Recognition of a cyanobacterial XRE regulator by an antibody Fv

A glutamate projects from a helix of the target, an XRE family transcriptional regulator from Cyanophyceae, and meets both chains of the starting antibody Fv. Around it lie a short loop, an exposed phenylalanine and several charged side chains. All structures and binding effects described here are computed, and none has been measured at the bench.

Target: MFLTATRMDMKELREKAGLSAEEAAFKLGVAHSTIRNWESGKTEPSLGVTKISELLRLYQCTFEQLEEAVRETRTKIH

Starting Fv: VH: EVQLQQSGTVLARPGASVKMSCEASGYTVTVDFAHWLKKRPGQGLEWIGTIYPEDGLTSYNQRFKGKAKLTAVTSTSTAYMELSSLTNEDSAVYYCTRSVRDPDDGSFSIYWGQGTTLTVSS VL: DIQMTQTTSSLSASLGDRVTISCRASQDIDKDLTWYQQKPDGTVKLLIYYTSRLASGVPSRFSGSGSGTDYSLTISNLEQEDVANYFCQQRESLPWTFGGGTKLEIK

The two are predicted to dock like this:
């Protein structure tokens, strides 16, 4: 079955999971500003493999969805 | 179906400590943050702190650092809050909430306990 | 701290009405605004998170909107079961803070 889904940016991906930025930062061990920088497109997640696994579990998304969210965030900025 | 059961009413003396509990039932393994709130008459709700039970990681409102200590036991799905050096200002209803995502359909909710009343009197 | 204000402390309306409850933040909360319903028996449930996302099991007659500092909850086609206290919470910045609530009664 092919899904025609609206592409999510980084902020939407976190919001859909019901996470506050503070909860995400807390669990991932990053500063609150790091979450905001990901969501503004200033930076993208550059975490070790185990931390990326935690992010995927926490956001309840696949690596492909995370990658698409990073790209979508950049597109909306430009 | 998800239920948060908080421990019962506490009557305490100034200077004592109290430990109250919040037991969750009716949900499966998921992302789960436990939050504690304080409600005094005539005042709004205050966030005390948050614990992630799986790791025991905690975050506190600065106003409650040193007053509140949060712990959790994952095998019983129970979060705890200990309040120390009690004063009359600690008399309040304390709520436990949990941010929970259903692993079956990914839906999100925040569940609330019924509240624990603490009365501190000399 | 970000102060959350619900200037209307109580509302009275008729079955079938549409009502709007307002919540204002003292600074921009970037849409991280949550609405709760507290029934007369004291039970609380999540209605809406991130301004407009309905929580699981919440009827579609509930909706939320807003941005920046100004947010609202709209309840259309009021039913008797909607008698409750409605309060907001911001999760943009620690400490997380709550509105004082708006009690809804039905004539």
């Amino acid at each position: 079955m092919f899904l025609t889904a609206t592409r999510m940016d980084m902020k939407e991906l976190r919001e859909k999971a019901g996470l506050s930025a503070e909860e995400a930062a807390f669990k991932l061990g990053v500063a609150h500003s790091t979450i905001r920088n990901w969501e503004s497109g200033k930076t993208e997640p550059s975490l070790g493999v185990t931390k990326i696994s935690e992010l995927l579990r926490l956001y309840q998304c696949t690596f492909e969805q995370l990658e698409e969210a990073v790209r979508e965030t950049r597109t909306k900025i430009h | 179906e998800v239920q948060l059961q908080q421990s019962g009413t506490v009557l305490a003396r100034p200077g004592a400590s109290v430990k109250m509990s919040c037991e969750a039932s009716g949900y499966t393994v998921t992302v789960d943050f436990a939050h504690w709130l304080k409600k005094r008459p005539g005042q709004g709700l205050e966030w005390i702190g948050t614990i992630y039970p799986e790791d025991g990681l905690t975050s506190y409102n600065q106003r409650f650092k040193g007053k509140a200590k949060l712990t959790a036991v994952t095998s019983t799905s129970t979060a705890y809050m200990e309040l120390s050096s009690l004063t009359n200002e600690d008399s309040a209803v304390y709520y436990c909430t949990r941010s929970v995502r259903d692993p079956d359909d990914g839906s999100f909710s925040i569940y609330w306990g019924q509240g624990t009343t603490l009365t501190v009197s000399s | 701290d970000i102060q959350m204000t619900q200037t209307t402390s109580s509302l009275s309306a008729s079955l079938g009405d549409r009502v709007t409850i307002s919540c204002r933040a003292s600074q921009d909360i970037d849409k991280d605004l949550t609405w709760y319903q507290q029934k007369p028996d004291g039970t609380v449930k999540l209605l809406i998170y991130y301004t407009s996302r309905l929580a699981s099991g919440v009827p579609s007659r509930f909706s939320g909107s807003g941005s920046g500092t100004d947010y609202s909850l709209t309840i259309s086609n009021l039913e008797q079961e909607d008698v409750a206290n409605y309060f907001c919470q911001q999760r943009e910045s620690l400490p997380w803070t709550f509105g004082g609530g708006t009690k809804l009664e039905i004539k």

Antibody residues are marked HC (heavy chain) or LC (light chain), and unmarked residues belong to the target. Numbering runs sequentially along each chain. Each round is compared with the parent sequence, the best design up to that point.

1. With HC T30Y/F33T, predicted affinity falls sharply. HC T30 only grazes R57 and Q60, whereas HC F33 lies against L19, E23, F26 and L58. Threonine is probably too small to cover that largely nonpolar patch, although the variant cannot be placed reliably and the two changes are not separated.

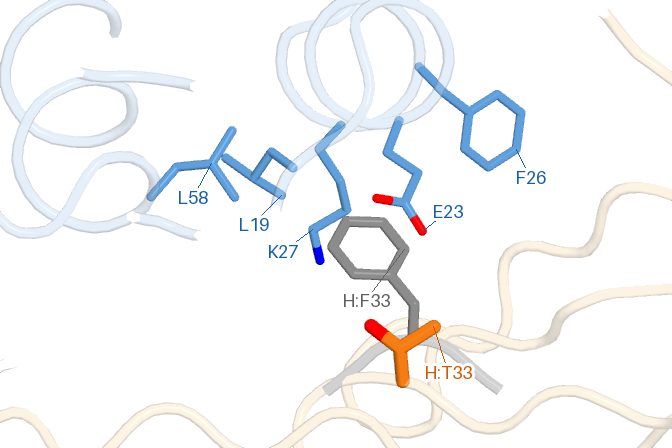
HC F33T beside L19, E23, F26, K27 and L58, with the old side chain gray, the new one orange and target residues blue. Each close-up shows one of several predicted models, with close polar atoms joined by dashes; a bond that most other predictions lack is treated as absent in the text.

2. HC R101I/S107Q/S109R with LC L94E is predicted to be severely damaging. In the parent, HC R101 touches A17 and hydrogen-bonds to Q60, neither serine holds a steady contact, and LC L94 rests on E22. No dependable pose emerges, but a new carboxylate beside E22 is a plausible source of repulsion.

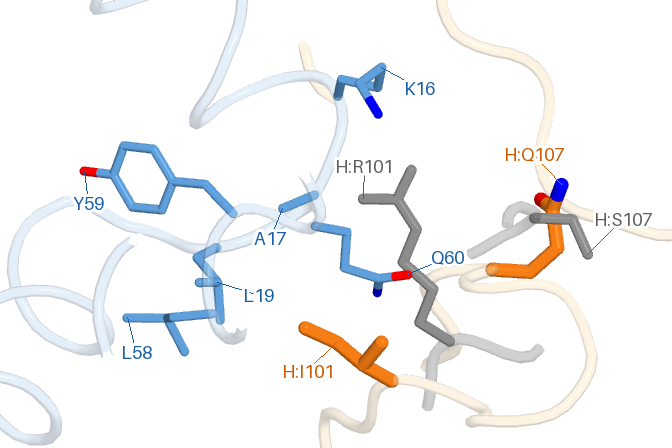
HC R101I/S107Q with target residues including K16, A17, L58 and Q60.

3. HC L57Y with LC L94Y sends computed binding far down. The leucines lie against F26 and E22, respectively. Longer, more rigid tyrosines may crowd these surfaces, though their placement is uncertain.

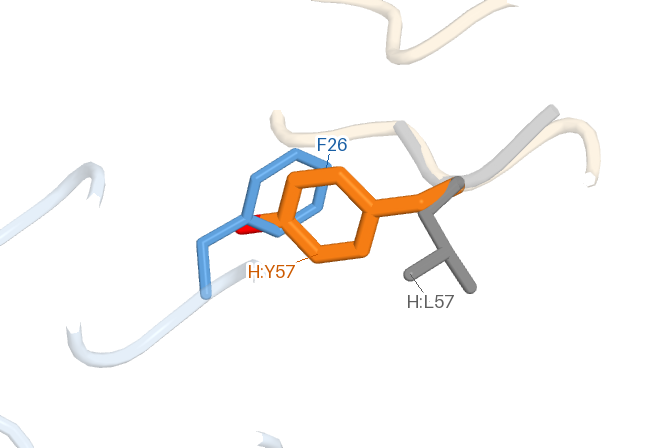
HC L57Y near F26, laid onto the parent's pose.

4. After HC G106E with LC D30K, predicted affinity decreases. HC G106 merely brushes Q60, while LC D30 holds K11 through a salt bridge and a backbone hydrogen bond. The variant's geometry is unresolved, but reversing that charge would be expected to turn attraction into repulsion.

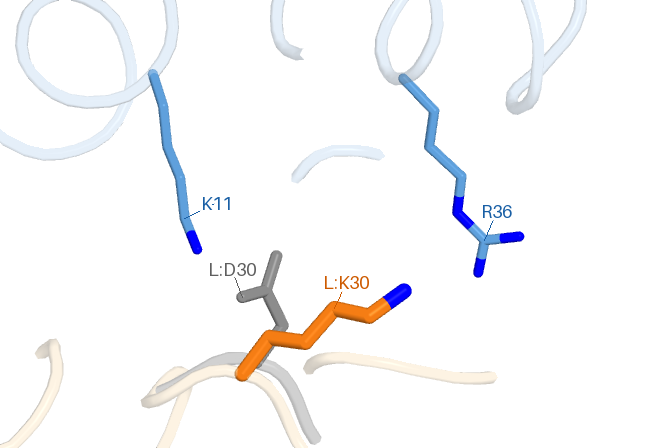
LC D30K with target K11 and R36.

5. Combining HC L57V/S59W with LC D30R/Y50E makes the modelled interface deteriorate greatly. Both HC positions originally touch F26, and LC D30 pairs with K11. LC Y50 covers E15, G18 and L19, hydrogen-bonding to R14 and the L19 backbone. Arginine near K11 and glutamate near E15 could each repel, though there is no trustworthy pose to confirm it.

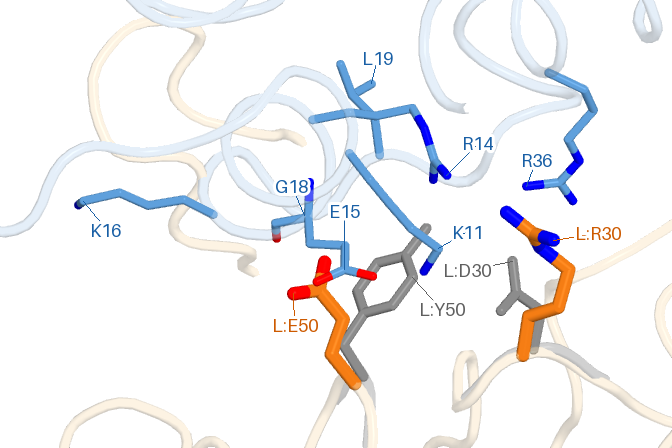
LC D30R/Y50E overlaid on the parent's pose, with target residues including K11, R14, E15 and L19.

6. With HC S99R and LC Y49R, predicted affinity rises. HC S99 scarcely reaches E23, but the arginine lies along L19 and hydrogen-bonds to the A17 backbone. LC position 49, in the framework, trades contact with G18 for a hydrogen bond to the E15 backbone. Carbonyls near a helix end often lack partners, which may explain why long donors suit this spot. Nearby, HC F108 gains contact with A17 and Q60, while LC Y50 loses its bond to R14. Both changes enter the parent sequence.

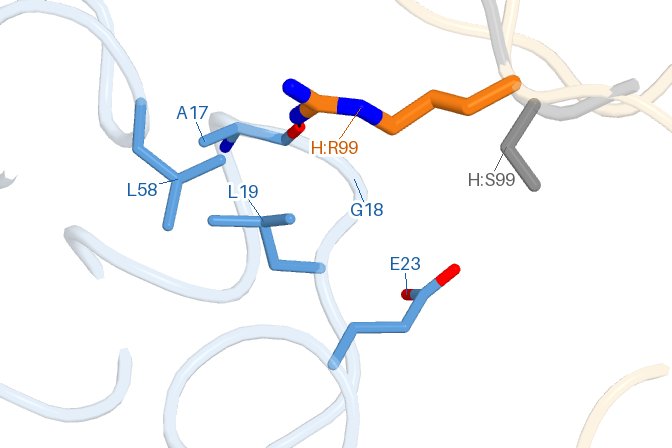
HC S99R among A17, G18, L19, E23 and L58.

7. HC R99I with LC R53D brings a steep fall in predicted affinity. Isoleucine cannot supply the side-chain hydrogen bond to A17, and aspartate replaces an arginine that now forms a salt bridge with E15. Either loss could matter, and the variant settles into no reliable pose.

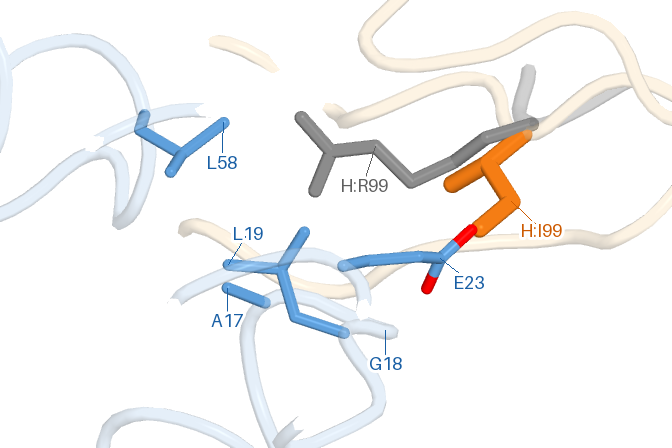
HC R99I superimposed on the parent's pose, near A17, G18, L19, E23 and L58.

8. Computed binding goes down markedly with LC L94Y/W96N. In the parent, LC L94 meets E22 through packing and a backbone hydrogen bond, and LC W96 lies against E23. The new contacts are uncertain, but asparagine offers far less surface than tryptophan. LC L94Y also appears in round 3, though never alone.

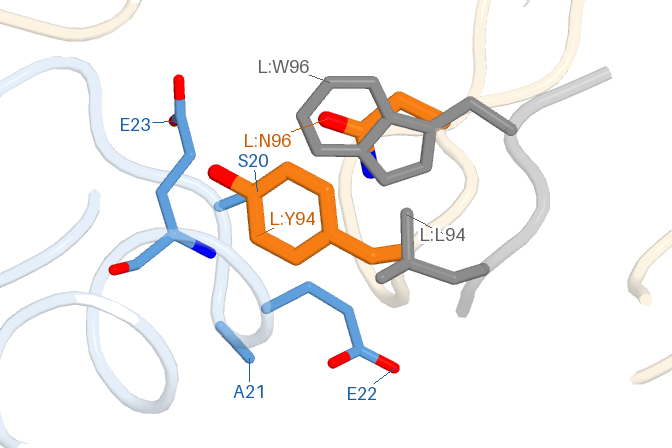
LC L94Y/W96N laid onto the parent's pose beside S20, A21, E22 and E23.

9. HC F33V/S59A/R101A with LC Y50F is predicted to be highly damaging. Each change trims a contacting group: the ring over L19 and L58, the serine hydroxyl beside F26, the donor to Q60 and the hydroxyl bonded to the L19 backbone. Without a credible pose, the cost cannot be divided among them.

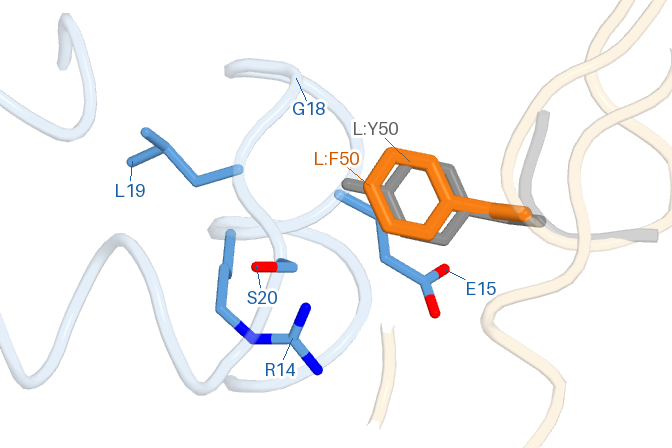
LC Y50F with R14, E15, G18, L19 and S20.

10. Under HC R99G with LC R49K/R53K/S93Q, predicted affinity decreases drastically. Glycine removes the side chain that reaches A17 and L19. The lysines keep their charge near E15 but alter hydrogen-bond geometry, and LC S93 only skims E22 and H32. The pose is undetermined, yet this result and round 7 both suggest a role for HC R99.

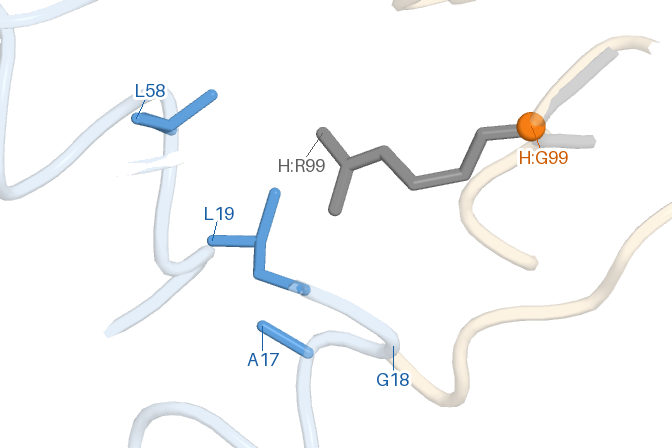
HC R99G overlaid on the parent's pose, with A17, G18, L19 and L58.

11. With HC R101I and LC R49Y/Y50A/E92S, the modelled interface improves. HC I101 rests against Q60 in place of a hydrogen bond. The restored LC Y49 only brushes E15 and K16, LC A50 keeps contact with E15 without bonding to L19, and LC S92 gives up a salt bridge to R36 and a backbone hydrogen bond to H32. HC F108 exchanges contact with Q60 for K16, and LC D32 comes close to the like-charged E15. These contacts do not readily explain the gain, although a smaller residue at LC 50 might relieve crowding. All four changes pass into the parent sequence.

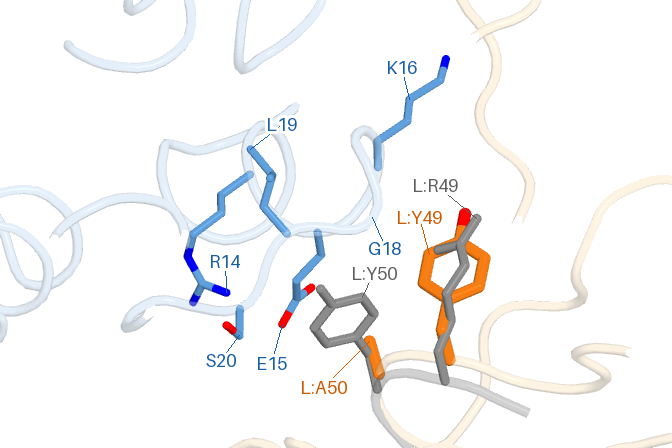
LC R49Y/Y50A with target residues including E15, K16, G18 and L19.

12. HC Y52D/F108H makes predicted affinity fall steeply. The aspartate keeps contact with K27 and adds a salt bridge, while the histidine exchanges packing against K16 for a bond to its backbone. HC E54 replaces HC D55 as a partner of K27, and both HC F33 and HC R99 lose hold of L58. The new polar bonds may not repay the cost of shedding water and losing nonpolar contact.

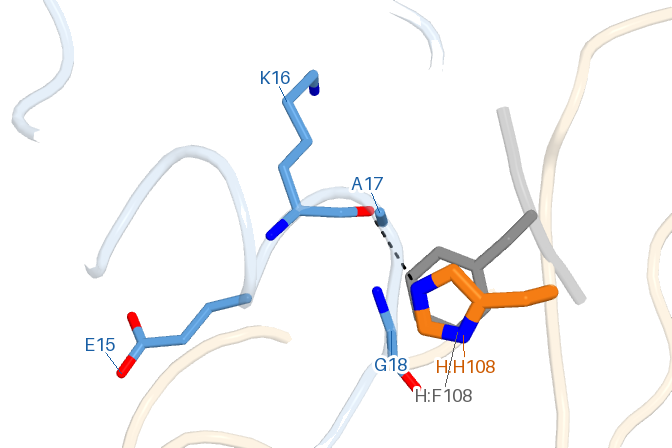
HC F108H beside E15, K16, A17 and G18.

13. For HC H35K/F108W, computed binding goes down a long way. Lysine forms a salt bridge with E23 where histidine both packs and hydrogen-bonds. Tryptophan keeps the contacts with K16, A17 and G18 and adds a bond to the K16 backbone, but HC F33 loses L58. The contacts alone hardly account for so large a drop; burying lysine or fitting the larger ring may be costly.

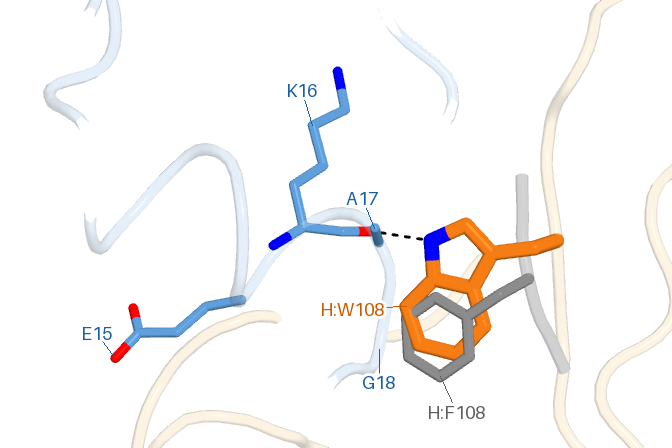
HC F108W beside E15, K16, A17 and G18.

14. HC S59F with LC S93N is predicted to be tolerated, leaving binding about level. The phenylalanine touches F26, as the serine does, and LC N93 loses a marginal contact with E22. HC F33 parts from F26 and L58, so the new ring may simply redistribute packing. Neither change is kept.

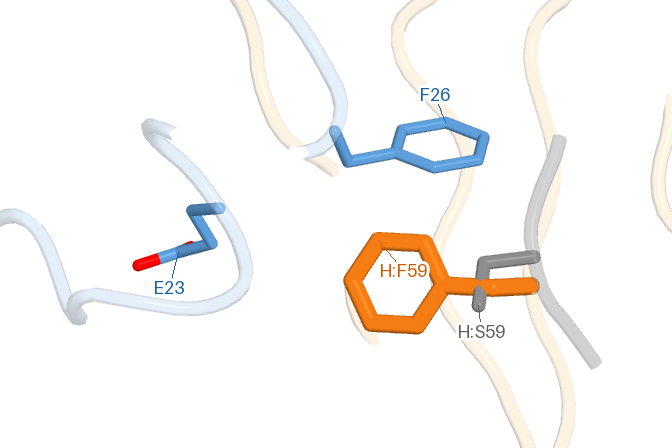
HC S59F with target E23 and F26.

15. Predicted affinity decreases with HC F33L and LC S93N. Leucine retains E23 but no longer reaches L19, F26 or L58, while the asparagine just grazes E22. The loss comes despite a new salt bridge from LC R53 to E12. Since LC S93N is also part of the neutral round 14, the missing ring is the likelier cause.

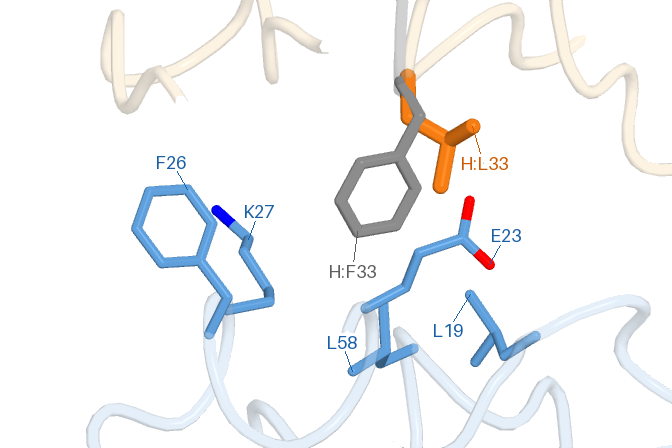
HC F33L among L19, E23, F26, K27 and L58.

The best design is the parent sequence from round 11, which differs from the start by HC S99R/R101I and LC Y50A/E92S. Its predicted binding is far better than that of the starting Fv, and its interface is modelled with moderate confidence.

Final Fv: VH: EVQLQQSGTVLARPGASVKMSCEASGYTVTVDFAHWLKKRPGQGLEWIGTIYPEDGLTSYNQRFKGKAKLTAVTSTSTAYMELSSLTNEDSAVYYCTRRVIDPDDGSFSIYWGQGTTLTVSS VL: DIQMTQTTSSLSASLGDRVTISCRASQDIDKDLTWYQQKPDGTVKLLIYATSRLASGVPSRFSGSGSGTDYSLTISNLEQEDVANYFCQQRSSLPWTFGGGTKLEIK

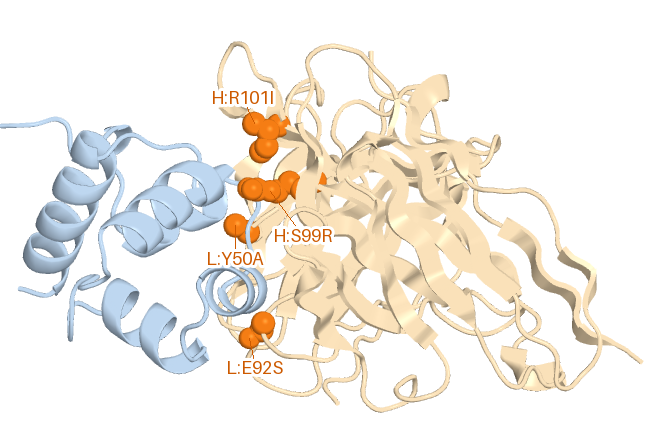
The final complex, with the target pale blue, the Fv pale orange and side chains that differ from the start as orange spheres.

The predictions favor an aromatic ring at HC 33 spanning L19, E23, F26 and L58, an arginine at HC 99 reaching the backbones of A17 and L58, and a phenylalanine at HC 108 over K16 to G18. In the best model, HC H35, LC R91 and LC W96 surround E23, and leucines at HC 57 and LC 94 cover F26 and E22. Complementary charges line the rim: LC D30 with K11, LC R53 with E15 and HC D55 with K27. Small residues at LC 50 and LC 92 are favored as a set with HC I101 and LC Y49. Because the changes all come in groups, these assignments remain inferences. The predictions argue against reversing rim charges, shrinking the central aromatics, or adding polar bonds at the expense of packing around L58.